The surface covered by this nanobody comprised an N-terminal strand, a tyrosine-bearing loop, a hydrophobic patch of sheet and part of a helix on the target, a bacterial DUF3788 family protein. All structures were predicted, and every binding outcome was computed from them rather than measured.

Target sequence: MAITSKRSIAIDVKPISPEEIVTLAEQTWSPSPDLNFNYLLNWMARGFSQVTKVGWLTRYGPAYGGPAILFLLRNAEGKELAILVAPGEKVAEFIRQNLEEWKRNGVPFERWEVLTQTER

Starting nanobody: QVQLVESGGGLVQPGGSLRLSCAASGFDISNNPVGWYRQAPGKQRELVARFSPFGATDYADSVKGRFTISGDNAKNTVYLQMNSLKPEDTAVYYCNAFRVNTSGPITLDEYWGQGTQVTVSS

A model of the two together, with the target as the first chain:
């Protein structure tokens, strides 16, 4: 029997403006801009078409890559899926195109920061 | 329930090769960072290779050109191909993954496998 250990790392969550997320997505350097953007679109086309949260995940410790945008998706059955996309021009334009609809629908926009310096 | 199961470790001569596997369940490797770490006795655990959907593949300087990390999304498995092995590569190798949990208070859940022993001896 394989034993997988788990530790939960607390994240500070604050509101952030949708416009700031667009700016961060456009202007933050990534070694793989827009990585996972097509993966996001494919899941939305498979029925997870409702965006229920948009977040900016800042830097984690050394075990995690650079910053990413989180999309929380929901399907017709109420199941949710979190997808992370690397900053880039395509995801920024996608956010910009949907920004007013998401604001109108009360979609929360969040900034997520790791709270502990001892995480590796 | 997340599980990480490492396999492929063993005893090998210097210059030899091994392929480590980390079979994941409970999340998709295409959407979550997965990496390999190693720990020799009396030393701190150190990053060997990171496979991240959000950034470039990252390798420790000591393994660049010799080790290759890759993923098979259909099998939900991350591999570490280790070539030109040296006695200094002897360690327990651990698979590590992160998953964002949004079901309640937001957390970043970190997972470690049990590890697989790699021994390189002359």
């Amino acid at each position: 029997m394989a034993i997988t250990s788990k530790r939960s790392i607390a994240i500070d969550v604050k509101p952030i403006s949708p416009e700031e997320i667009v700016t961060l997505a456009e202007q933050t350097w990534s070694p793989s801009p827009d990585l996972n953007f097509n993966y996001l679109l494919n899941w939305m086309a498979r029925g997870f078409s409702q965006v229920t949260k948009v977040g900016w995940l800042t830097r984690y410790g050394p075990a995690y890559g650079g910053p990413a945008i989180l999309f929380l998706l929901r399907n017709a059955e109420g199941k949710e899926l979190a997808i992370l996309v690397a900053p880039g021009e395509k995801v920024a334009e996608f956010i910009r195109q949907n920004l007013e609809e998401w604001k109108r629908n009360g979609v929360p926009f969040e900034r997520w920061e790791v709270l502990t310096q001892t995480e590796r | 329930q997340v599980q990480l199961v490492e396999s492929g470790g063993g005893l090998v001569q210097p210059g030899g090769s091994l392929r480590l596997s980390c079979a994941a369940s409970g999340f998709d490797i295409s959407n979550n960072p997965v990496g390999w770490y190693r720990q020799a006795p009396g030393k701190q655990r150190e990053l060997v290779a990171r496979f991240s959907p959000f950034g470039a593949t990252d390798y420790a300087d000591s393994v660049k050109g010799r080790f290759t990390i890759s993923g098979d999304n259909a099998k939900n498995t991350v591999y570490l191909q280790m070539n030109s092995l040296k006695p200094e590569d002897t360690a327990v190798y651990y698979c590590n993954a992160f998953r964002v949990n949004t079901s309640g208070p937001i957390t970043l859940d970190e997972y470690w496998g049990q590890g697989t022993q790699v021994t390189v001896s002359s």

Numbering ran sequentially along each chain, not by an antibody scheme. Binder L108, E110 and W112 paired their backbones with target I9, R7 and S5, laying CDR3 and the following framework along the N-terminal strand. CDR1 met target Y39, and CDR2 reached the loop around target Y64. Each mutant was made from and compared with the current lead, initially this design.

The first mutant, P33E+F54L, changed a proline against target Y64 and a phenylalanine against target A68 and L84. Predicted binding was essentially unchanged. Binder E33 made a backbone hydrogen bond to target Y60, while L54 kept the ring's partners and added target Y60 and V85, suggesting that an aliphatic side chain could serve here.

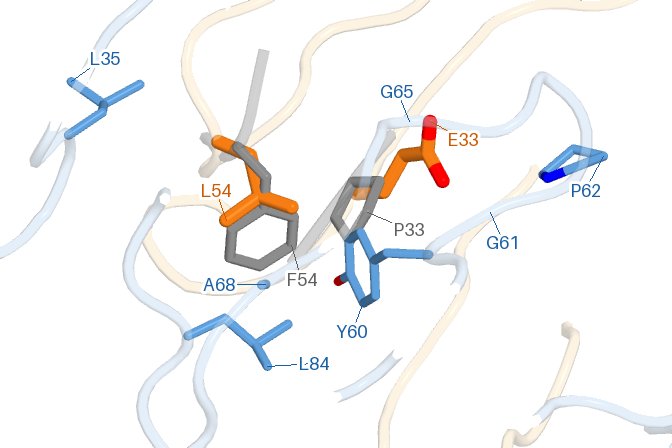
P33E+F54L near target Y60, A68 and L84, with old side chains gray, new ones orange and target residues blue. Throughout, dashed lines are the polar contacts of just the one model drawn; a bond that most other predictions lack is treated as absent in the text.

L108I+E110H altered two strand-pairing residues: the leucine touched target I11, Y60, Y64 and V114, and the glutamate formed a salt bridge with target R7. This was a poorer predicted binder. Backbone pairing survived, but the pose shifted, the salt bridge disappeared and isoleucine missed target Y64 and V114, perhaps because its branching fitted less well.

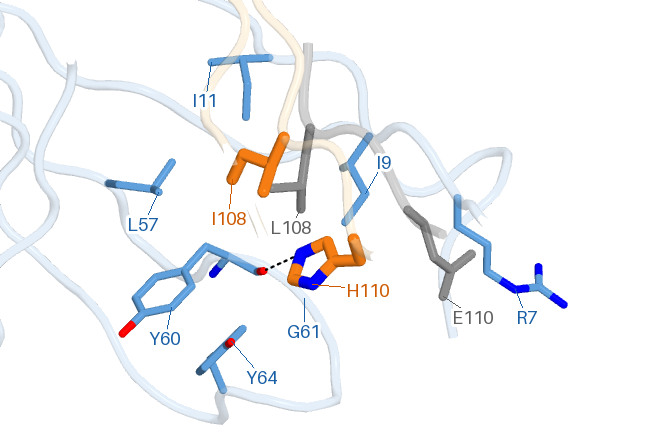
L108I+E110H beside target R7, I9, I11 and Y60.

In R50Y+V100T+I106L, the original arginine hydrogen-bonded to the target P62 backbone, the valine touched target L70 and W112, and the isoleucine met target I11, V13 and W112. A predicted loss followed. The replacements gave up P62, L70 and V13, respectively, and new contacts with target A63 and A82 apparently did not compensate.

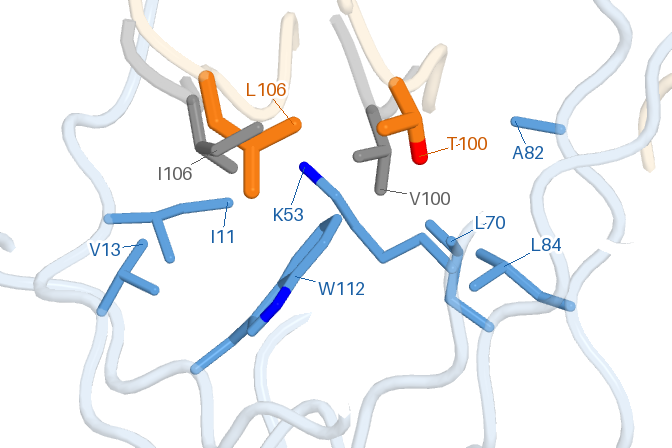
V100T+I106L among target I11, V13, L70 and W112.

D28I+R50D+Y111P replaced residues hydrogen-bonded to target Y39 and P62, along with a tyrosine against target T4 and K6. The predicted loss was large, and the binder could not be placed reliably. Proline may have distorted the paired strand, although the charge reversal or the removal of binder D28 could also have mattered.

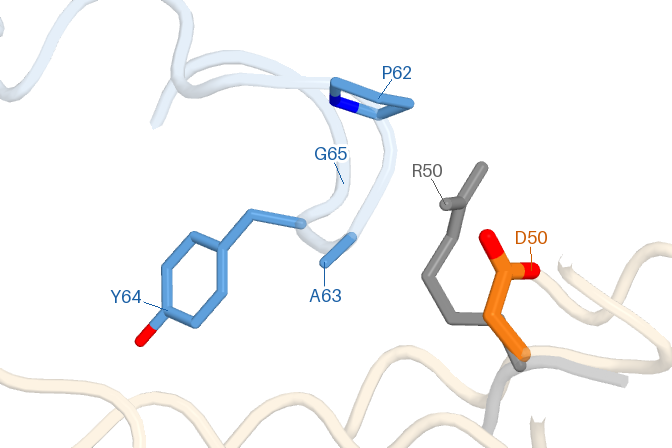
R50D laid onto the current lead's pose, near target P62 and Y64.

G55K+T102I changed a CDR2 glycine that grazed target P31 and L35 and a CDR3 threonine against target L72. The prediction stayed level. Lysine reached target G65 and isoleucine added target E80, L81 and A82, so broader contact did not by itself bring a benefit.

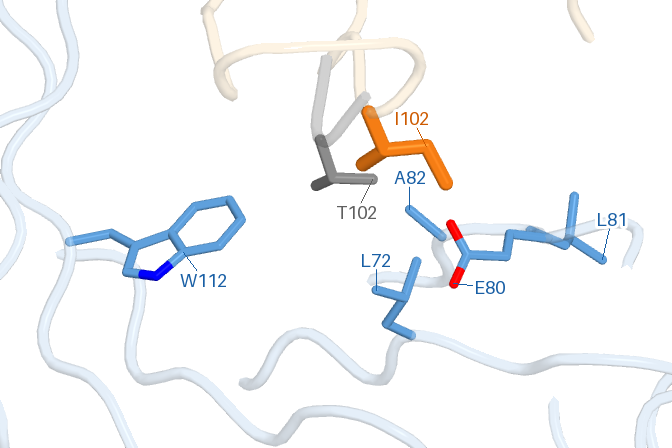
T102I beside target L72, E80, L81 and A82.

D28L+S30R+S52E replaced two CDR1 hydrogen-bond partners of target Y39 and a serine skimming target G65. The mutant was a poorer predicted binder. Binder R30 rested against Y39, but L28 had no stable partner, and binder N31 lost its bonds to the target A82 and L84 backbones. Disruption of this polar network plausibly contributed.

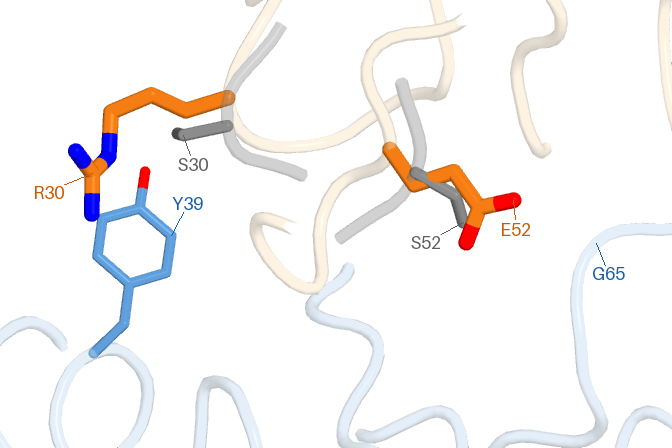
S30R+S52E with target Y39 and G65.

S30L+P33Y exchanged the serine bonded to target N36 and Y39 and the proline beside target Y64. Neither a predicted gain nor a loss emerged. Leucine lay against Y39 and tyrosine made a backbone hydrogen bond to target Y60, possibly offsetting the bonds removed.

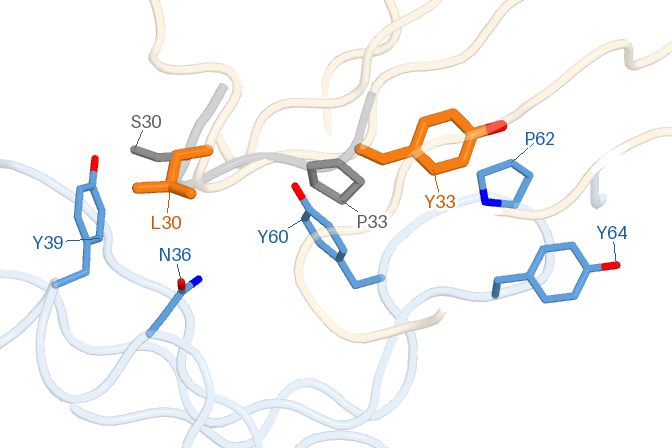
S30L+P33Y near target N36, Y39, Y60 and Y64.

S52V+E110K altered the serine near target G65 and the glutamate that bridged to target R7 but lay close to the like-charged target E119. Predicted binding held steady. Valine contacted target Y64 and G65, while lysine formed a salt bridge with E119, apparently trading one ionic partner for another.

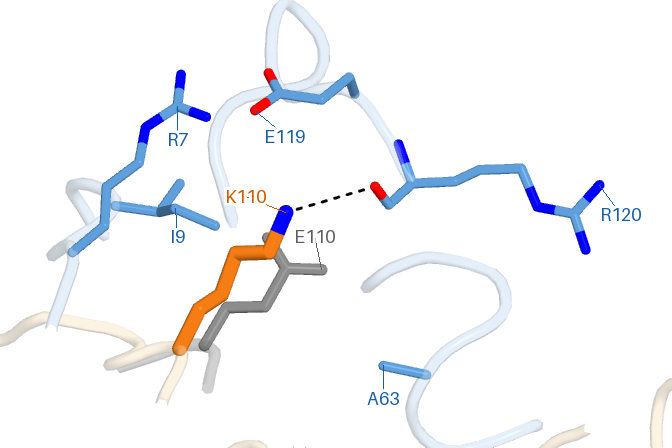
E110K with target R7 and E119.

R50Y+F54W+Y111D changed the binder's partners for target P62, for A68 and L84, and for T4 and K6, respectively. The result was a predicted loss. Tryptophan spread across more of the target, including L35 and A86, but left L84, and the P62 hydrogen bond vanished. Those sacrifices may have outweighed the added surface.

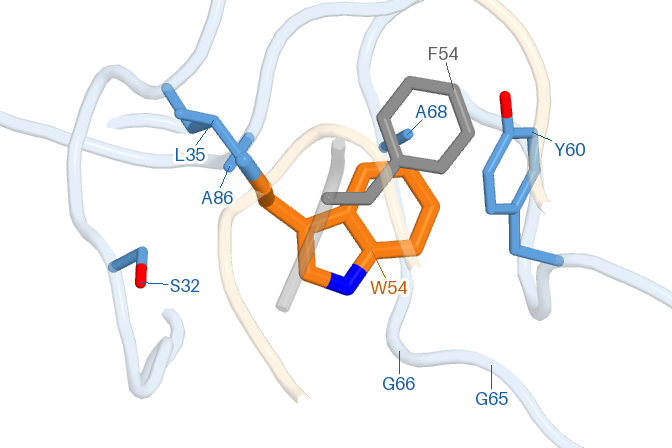
F54W among target S32, L35, Y60, A68 and A86.

S52G+A56G trimmed two CDR2 residues that only brushed target G65 and P31. It made no appreciable difference to the prediction. Neither glycine engaged the target firmly, consistent with peripheral positions.

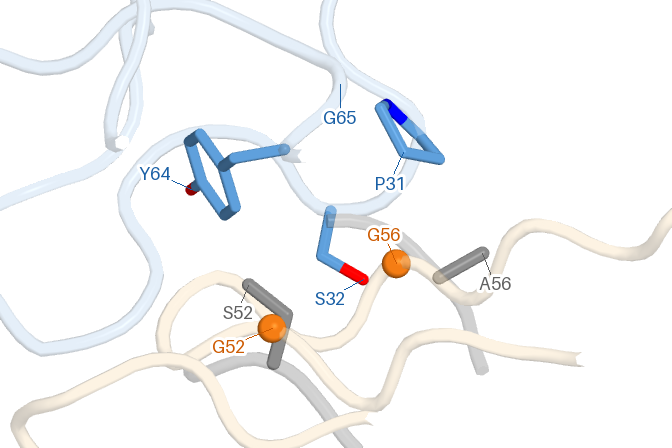
S52G+A56G near target P31, S32 and G65.

R50A+G55S+D109W replaced the arginine bonded to target P62, the glycine near target P31, and an aspartate that formed a salt bridge with target K6 and a hydrogen bond with S8. A poorer predicted binder resulted. Tryptophan lay along target K6, R7 and S8, alanine touched only Y64, and serine found no lasting partner. Packing probably could not replace the missing polar bonds.

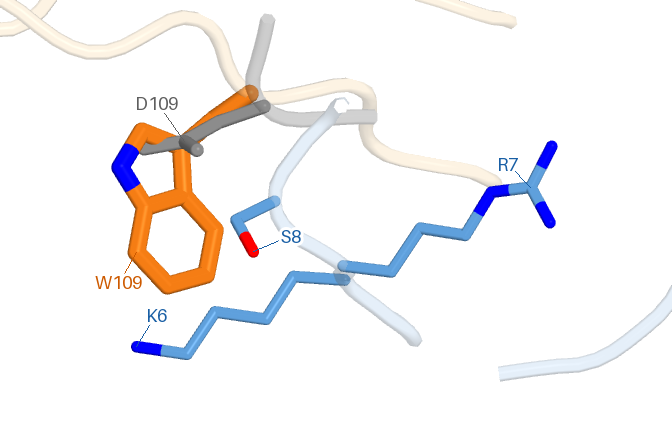
D109W along target K6, R7 and S8.

G55H+I106M changed the glycine at the edge of target P31 and L35 and the isoleucine against target I11, V13 and W112. This was a better predicted binder and became the current lead. Histidine hydrogen-bonded to the target G65 and G66 backbones, while methionine retained isoleucine's partners. The new bonds, a more adaptable hydrophobic fit, or both may have helped.

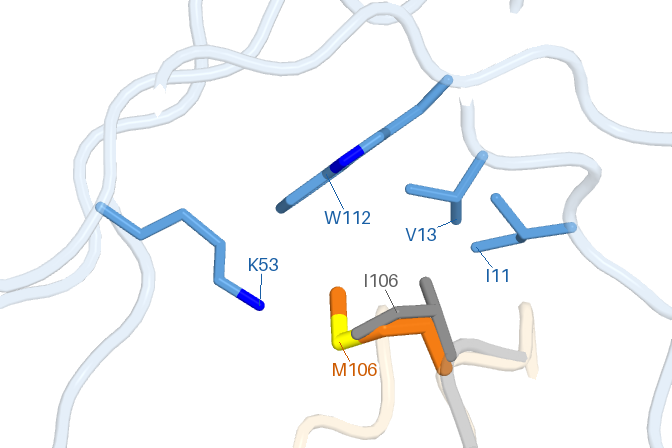
I106M among target I11, V13 and W112.

On that background, P33D+F54I+E110Q replaced a proline now touching target Y60 and Y64, a phenylalanine against target Y60, A68 and L84 to A86, and a glutamate backbone-paired with target R7. A predicted gain made it the current lead. Aspartate stayed against Y64, isoleucine kept the ring's partners except Y60, and glutamine preserved the pairing. Binder S30 gained a hydrogen bond to target Y39, but other contacts were lost, leaving no clear explanation.

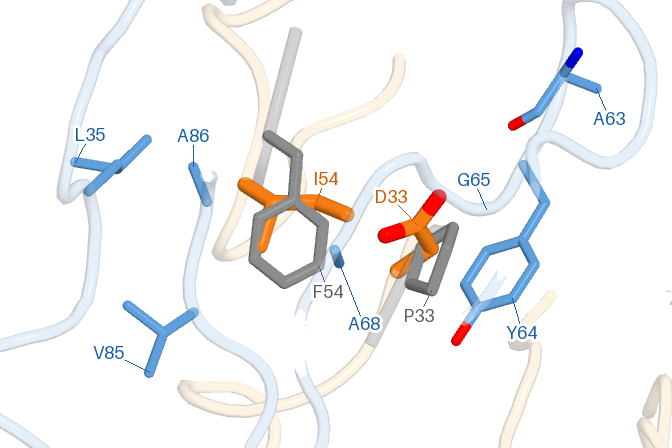
P33D+F54I near target Y64, A68, V85 and A86.

S30P+T107N+Y111E altered the serine bonded to target Y39, a threonine against target S8 and I9, and the tyrosine over target T4 and K6. It was a far poorer predicted binder. Asparagine made little contact, glutamate missed T4, and binder M106 lost target V13 and I11, including a backbone bond to the latter. CDR3 seemed to have partly peeled off the strand.

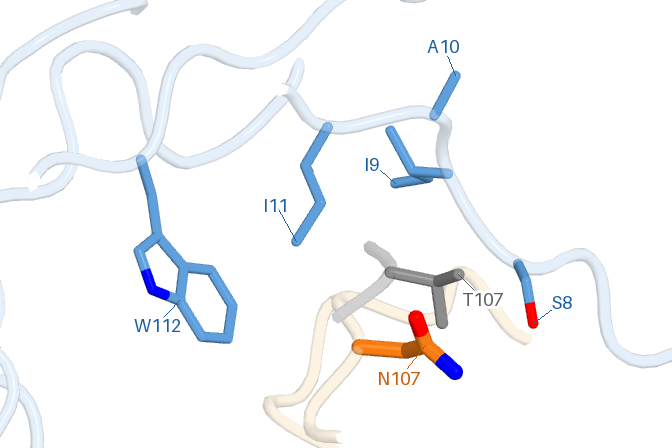
T107N beside target S8, I9 and I11.

F98Y+D109P changed a CDR3 ring against target Y60 and Y64 and the aspartate bonded to target K6 and S8. A large predicted loss ensued, with no dependable model of the complex. Proline lacks both the charge and the backbone NH of aspartate and may have unsettled the strand, though the tyrosine hydroxyl could also have interfered.

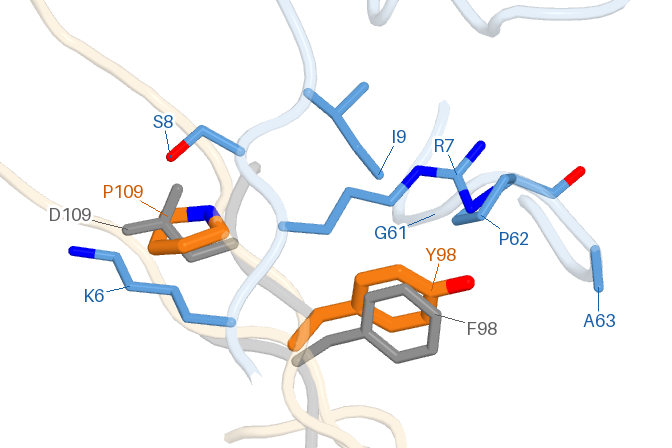
F98Y+D109P with target K6, S8, P62 and A63.

R50F+T107Y replaced the arginine at target P62 and A63 and the threonine over target S8 and I9. The mutant was a much poorer predicted binder. Phenylalanine touched target G61 without the P62 bond, tyrosine met target S8 and A10, and binder F98 lost target Y64. A loosened hold on the loop was one possible cause.

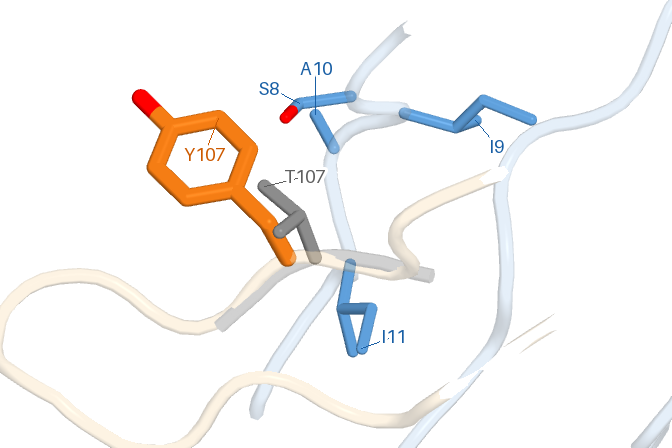
T107Y along target S8, I9 and A10.

F98N+M106L exchanged the ring against target Y60 and Y64 and the methionine against target I11, V13 and W112. The outcome was a predicted loss. Leucine retained methionine's contacts, whereas asparagine scarcely reached Y60. Lost aromatic packing was the likelier cause, although leucine at binder position 106 had also appeared in an earlier loss.

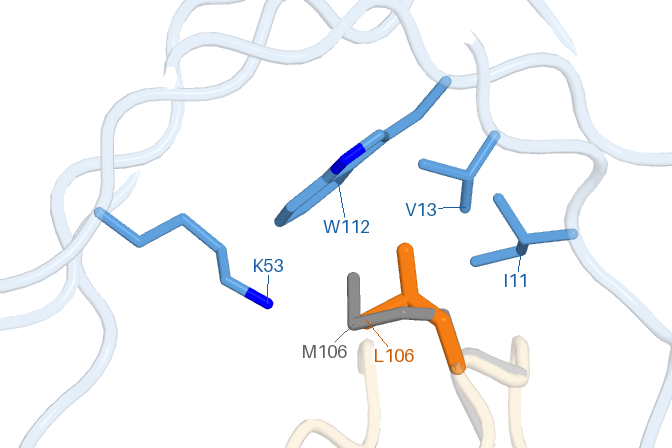
M106L among target I11, V13 and W112.

The best design overall carried P33D+F54I+G55H+I106M+E110Q. It was a far better predicted binder than the start, with an interface modelled at moderate confidence.

Final nanobody: QVQLVESGGGLVQPGGSLRLSCAASGFDISNNDVGWYRQAPGKQRELVARFSPIHATDYADSVKGRFTISGDNAKNTVYLQMNSLKPEDTAVYYCNAFRVNTSGPMTLDQYWGQGTQVTVSS

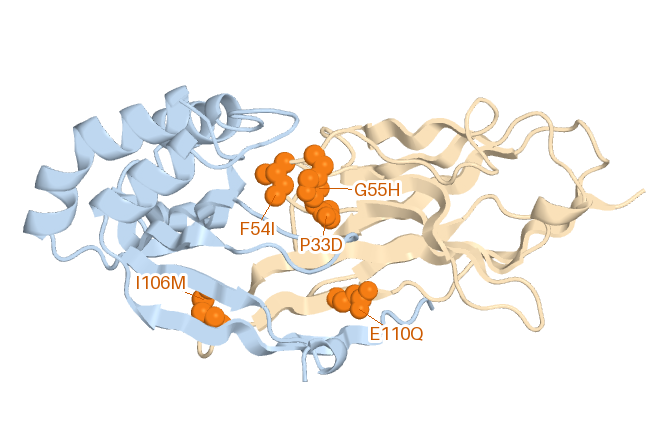
The whole final complex, with the target pale blue, the binder pale orange and side chains differing from the start as orange spheres.

The predictions favored a binder whose backbone paired with the target's N-terminal strand at binder positions 106, 108, 110 and 112. Along it, they favored hydrophobic M106 and L108, compact T107, acidic D109 facing target K6, and aromatic Y111. Elsewhere, binder R50 supplied a hydrogen-bond donor and F98 a ring for the target loop, polar D28, S30 and N31 surrounded target Y39, and an aliphatic residue sufficed at binder position 54. Binder D33, H55 and Q110 accompanied gains, but no edit was tested alone. The changes to avoid were those that accompanied predicted losses: proline within the paired strand, replacement of binder R50, F98, T107 or Y111, and bulk in place of the salt bridge to target K6.